# Single-residue edits to an antibody Fv against L-dopachrome isomerase

An arginine in a loop of L-dopachrome isomerase, from Dikarya, distinguished this largely helical site: six light-chain residues of the starting antibody Fv converged on it. All structures and binding outcomes described here were predicted by a model rather than measured.

Target sequence: MPFLELLTNATLSREQSKELALSLSKTASEILRKPEALISVRVQANEVLTFAGTHDPCFQLRITSLGNLKPDNTILFSKAFADFLKIKIGVENDRGYIVFSDPGYKGTTGAELWGSKHE

Starting design: VH: EVQLVQSGAEVKKPGSSVKVSCKASGGTFRRYTYSWVRQAPGQGLEWMGGIAGYLGTANYAQKFQGRVTITADESTSTAYMELSSLRSEDTAVYYCARDDNSEVSLASWGQGTLVTVSS VL: NFMLTQPHSVSESPGKTVTISCTRSSGDIRIAAVYWYQQRPGSAPTTVIYRDDKRPSGVPDRFSGSIDSSSNSASLTISGLKTEDEADYYCQSRDYLLDVYVFGGGTKLTVL

Binder residues are marked HC (heavy chain) or LC (light chain) and numbered sequentially along each chain. Each mutant was built on the best design so far, the incumbent, and compared with it.

## HC Tyr54→Glu

HC Tyr54, in CDR-H2, had no persistent contact with the target. The Glu mutant was predicted to bind far more tightly than the starting design and became the incumbent. HC Glu54 only grazed target Leu22, but HC Leu55 now packed against target Lys18, LC Ile31 reached target Phe77, and LC Asp99 hydrogen-bonded to target Ser23. An acid may suit the surroundings of target Lys18 better than an aromatic ring.

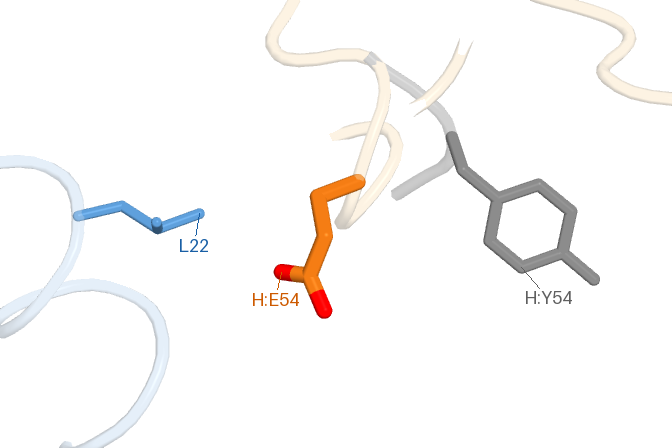
HC Tyr54→Glu beside target Leu22, with the old side chain in gray, the new one in orange and the target in blue. These views use one predicted model apiece and draw its polar contacts as dashes; some don't hold up in repeat predictions, and the text doesn't count them.

## LC Ala33→Glu

LC Ala33, in CDR-L1, shared a backbone hydrogen bond with target Glu30 and rested against target Arg33. With Glu there, the modeled grip was far looser, and the incumbent stayed. The mutant could not be placed reliably on the target. A polar group, here also a like charge, may be poorly accommodated so close to target Glu30.

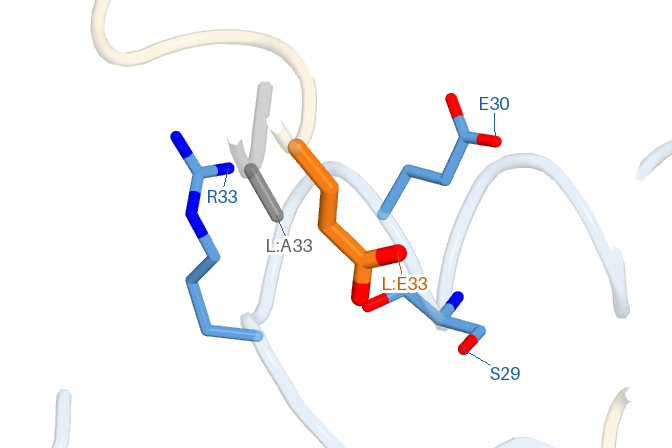
LC Ala33→Glu with target Ser29, Glu30 and Arg33.

## LC Tyr96→Leu

LC Tyr96, in CDR-L3, lay against target Thr27, Ala80 and Phe84. Modeling Leu in its place appeared to leave binding about the same, and the edit was not kept. The leucine contacted target Thr27, Glu30 and Ile31, while LC Arg94 and LC Asp99 each lost a hydrogen bond. New packing may have offset those losses.

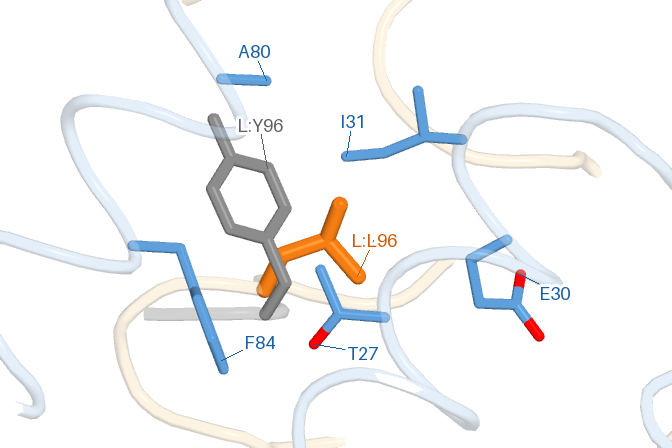
LC Tyr96→Leu with target Thr27, Glu30, Ile31, Ala80 and Phe84.

## HC Arg31→Tyr

HC Arg31, in CDR-H1, made no lasting target contact. Carrying Tyr, the binder formed a predicted interaction that roughly matched the incumbent's, so Arg remained. The tyrosine did not engage the target either, which probably explains the tolerance. LC Ile31 lost contact with target Phe77 at no evident cost.

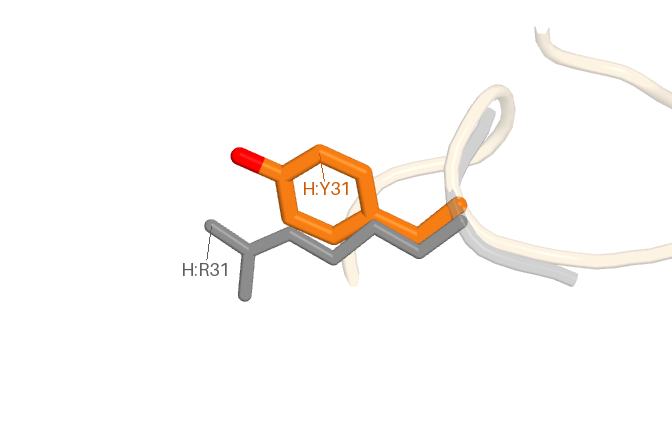
HC Arg31→Tyr, with no target residue near enough to draw.

## HC Leu55→Phe

HC Leu55, in CDR-H2, packed against Lys18, Glu19 and Leu22 on a target helix. The Phe mutant was predicted to bind less tightly and was set aside. Its ring only brushed target Lys18, and the contact with target Phe77 also lapsed. The branched leucine likely fitted this helical surface better than a flat ring.

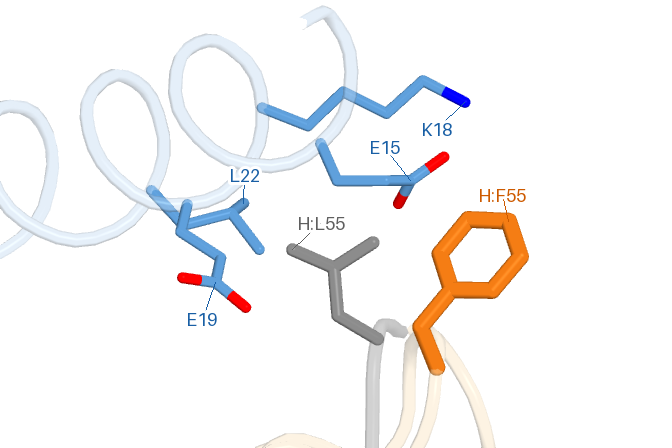
HC Leu55→Phe with target Glu15, Lys18, Glu19 and Leu22.

## LC Asp28→Ser

LC Asp28, in CDR-L1, rested on target Leu76. With Ser, the computed grip was about the same, and the incumbent stood. The serine scarcely reached that leucine and the target Phe77 contact was lost, but LC Arg30 gained a hydrogen bond to target Asn73. The negative charge thus seemed dispensable.

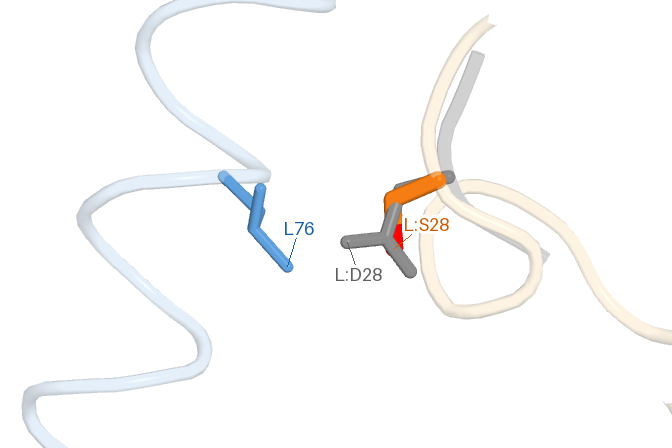
LC Asp28→Ser beside target Leu76.

## LC Ala33→Tyr

LC Ala33, adjoining target Glu30 and Arg33, was changed to Tyr. In the model this impaired binding, and Ala was retained. The ring contacted both residues, and the tyrosine hydrogen-bonded to the backbone of target Arg33 and Lys34. However, the backbone bond to target Glu30 disappeared, as did the bonds from LC Ile31 to target Arg33 and from HC Asn101 to target Ala37. Accommodating the ring probably shifted the binder's loops.

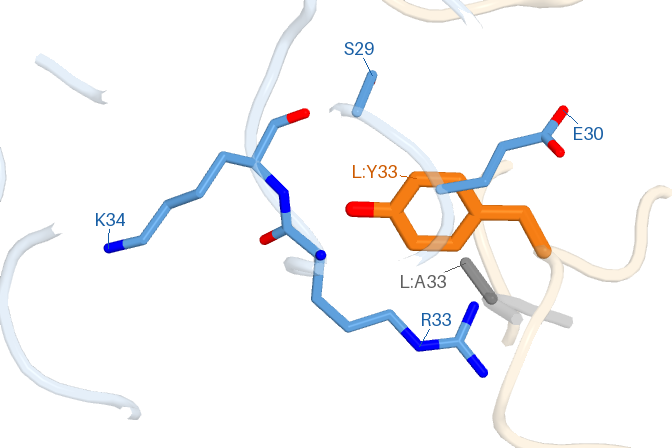
LC Ala33→Tyr with target Ser29, Glu30, Arg33 and Lys34.

## LC Leu97→Met

LC Leu97, in CDR-L3, sat against Asp83 and Ile87 on a target helix. Carrying Met, the binder formed a weaker predicted interaction, and the edit was dropped. Methionine kept both partners, and the one contact lost, with target Phe77, had also vanished in neutral mutants. The contacts therefore did not explain the decline.

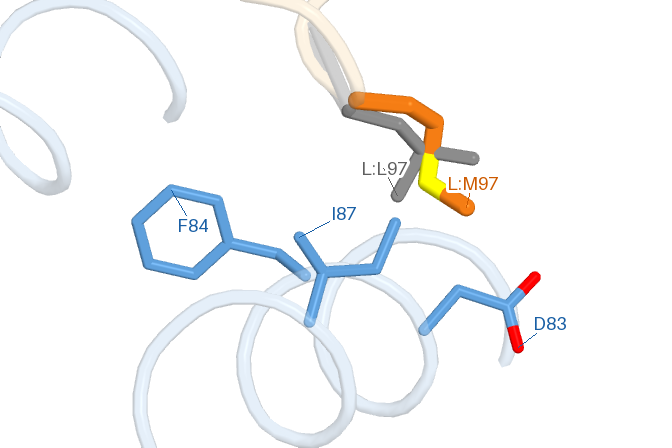
LC Leu97→Met with target Asp83, Phe84 and Ile87.

## HC Ser102→Gly

HC Ser102, in CDR-H3, made glancing contact with target Pro35. The Gly mutant was predicted to bind more tightly and became the incumbent. Glycine touched the proline just as lightly, and no new contact accounted for the gain. Its backbone freedom may have helped the loop settle, since neighboring HC Asn101 paired with the target's backbone.

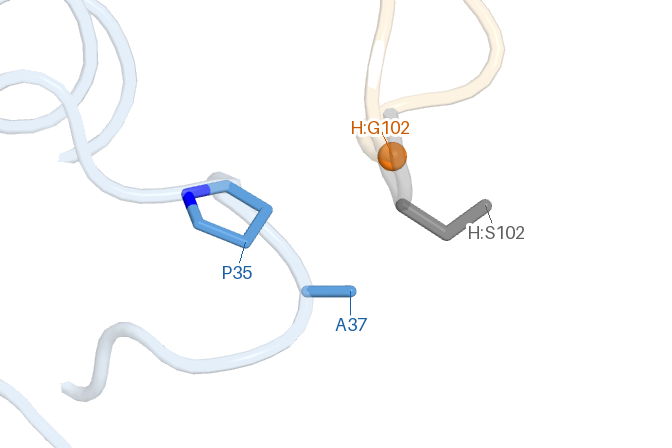
HC Ser102→Gly with target Pro35 and Ala37.

## LC Asp99→Leu

LC Asp99, in CDR-L3, formed a hydrogen bond with target Ser23 and a salt bridge with target Lys88. The Leu mutant's modeled grip was far looser, so Asp stayed. Leucine packed against target Ser23 and Lys26 but could supply neither polar interaction, and the separate salt bridge from HC Asp99 to target Lys26 also broke. Losing both charge pairs likely outweighed the added packing.

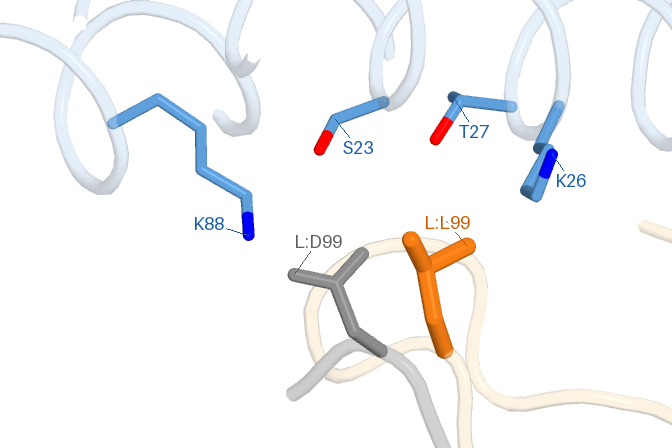
LC Asp99→Leu with target Ser23, Lys26, Thr27 and Lys88.

## LC Ala33→Ser

LC Ala33, bonded through its backbone to target Glu30 and touching target Arg33, was replaced by Ser. This greatly impaired modeled binding, and the incumbent held. Serine kept the backbone bond and added another to the backbone of target Glu30, but no longer packed against target Arg33. Because even this small residue fared badly, the cost may lie in burying a polar group more than in size.

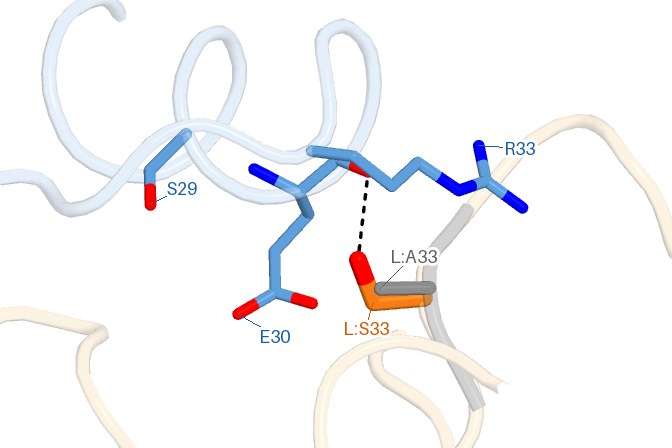
LC Ala33→Ser with target Ser29, Glu30 and Arg33.

## HC Glu54→Phe

HC Glu54 only skimmed target Leu22. With Phe there, the predicted interaction was far weaker, and Glu was retained. The ring did pack against that leucine, but hydrogen bonds from LC Arg94 to target Thr27 and from LC Asp99 to target Ser23 were lost. Both Tyr and Phe trailed Glu by a wide margin, suggesting that charge mattered more here than hydrophobic contact.

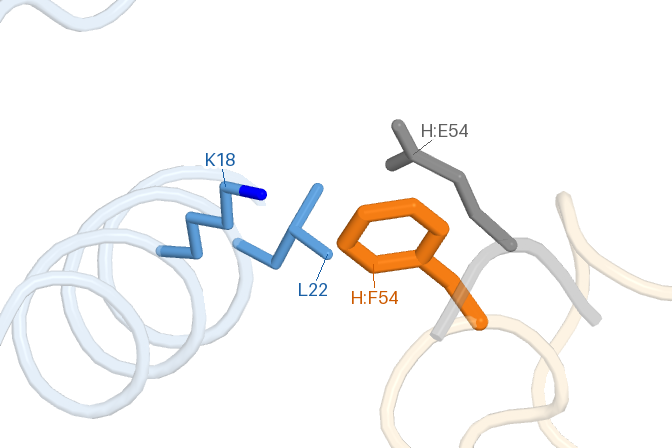
HC Glu54→Phe with target Lys18 and Leu22.

## LC Tyr35→Arg

LC Tyr35, in CDR-L1, lay against target Glu30 and hydrogen-bonded to it. The Arg mutant was predicted to bind far less tightly and was discarded. Arginine formed a salt bridge with the same glutamate but did not reproduce the packing. A flexible charged side chain, costly to strip of water, was probably a poor substitute for the rigid ring.

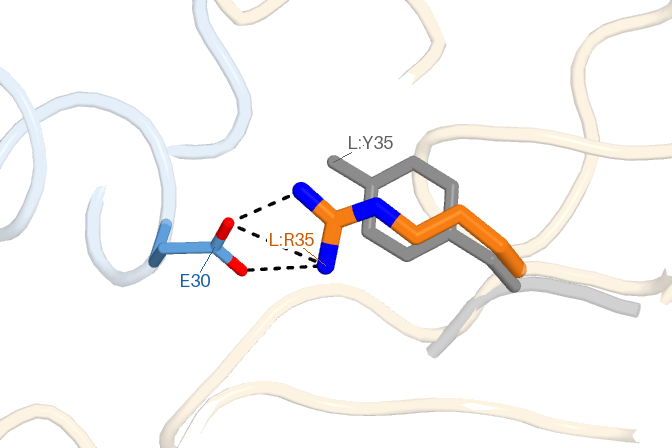
LC Tyr35→Arg beside target Glu30.

## LC Arg51→Tyr

LC Arg51, in CDR-L2, leaned on target Arg33 and hydrogen-bonded to its backbone. The Tyr mutant's computed grip was tighter, and it became the incumbent. Tyrosine spanned target Arg33 and Lys34 and hydrogen-bonded to the latter's backbone. LC Ala33 and LC Leu97 gained packing with target Glu30 and Phe84, respectively, although LC Arg94 lost its bond to target Thr27. A neutral ring likely eased repulsion from this basic loop while covering more of it.

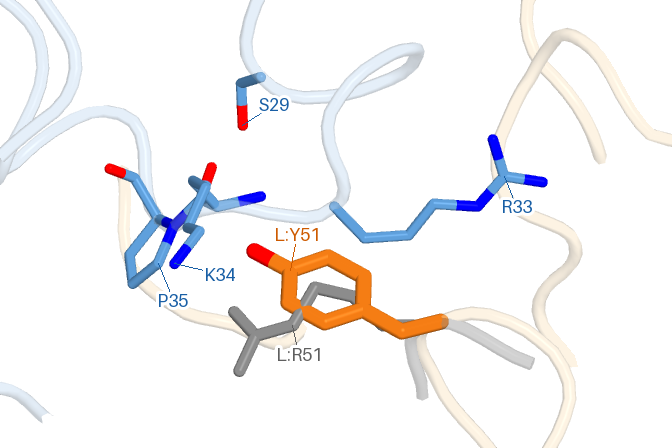
LC Arg51→Tyr with target Ser29, Arg33, Lys34 and Pro35.

## LC Tyr96→Leu

LC Tyr96, still against target Thr27, Ala80 and Phe84, was again changed to Leu. Modeled binding appeared essentially unaffected, and Tyr stayed. Leucine once more contacted target Thr27, Glu30 and Ile31, this time with loss of the salt bridge from HC Asp99 to target Lys26. The position apparently allowed two comparable ways of packing.

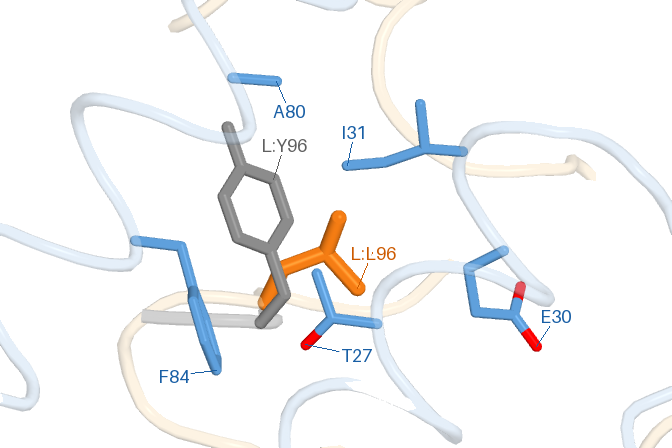
LC Tyr96→Leu among target Thr27, Glu30, Ile31, Ala80 and Phe84.

## The resulting design and the site's preferences

The best design overall carried HC Tyr54→Glu/HC Ser102→Gly/LC Arg51→Tyr. It was predicted to bind far more tightly than the starting design, through a confidently modeled interface.

Final design: VH: EVQLVQSGAEVKKPGSSVKVSCKASGGTFRRYTYSWVRQAPGQGLEWMGGIAGELGTANYAQKFQGRVTITADESTSTAYMELSSLRSEDTAVYYCARDDNGEVSLASWGQGTLVTVSS VL: NFMLTQPHSVSESPGKTVTISCTRSSGDIRIAAVYWYQQRPGSAPTTVIYYDDKRPSGVPDRFSGSIDSSSNSASLTISGLKTEDEADYYCQSRDYLLDVYVFGGGTKLTVL

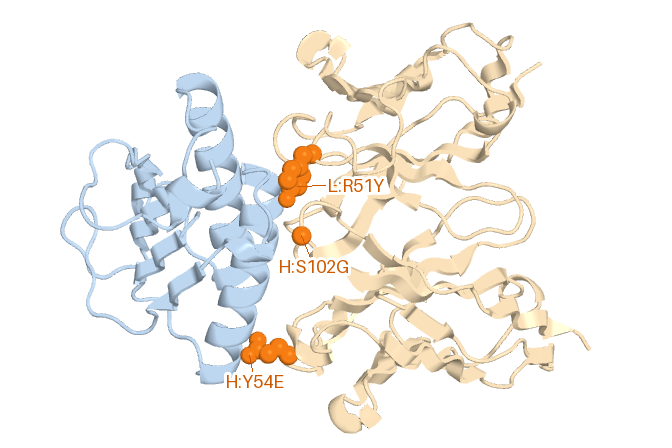
The whole complex, with the target in pale blue, the binder in pale orange and the edited side chains as orange spheres.

The predictions favored a light chain that clasped target Glu30 through Lys34. Backbone hydrogen bonds from CDR-L1 and a salt bridge from LC Asp52 to target Arg33 held this stretch, with small, nonpolar Ala preferred at LC 33 and Tyr preferred to Arg at LC 35 and LC 51. Along the helices, the models favored Asp at LC 99, paired with target Lys88, and Leu at HC 55 and LC 97. Glu at HC 54 and Gly at HC 102 helped despite little direct contact, while HC 31, LC 28 and LC 96 tolerated the replacements tried.

The same predictions argued against aromatic rings at HC 54 or HC 55, polar or bulky side chains at LC 33, and a hydrophobic replacement for LC Asp99. An added hydrogen bond, salt bridge or packing contact often failed to improve predicted binding when it displaced interactions already in place.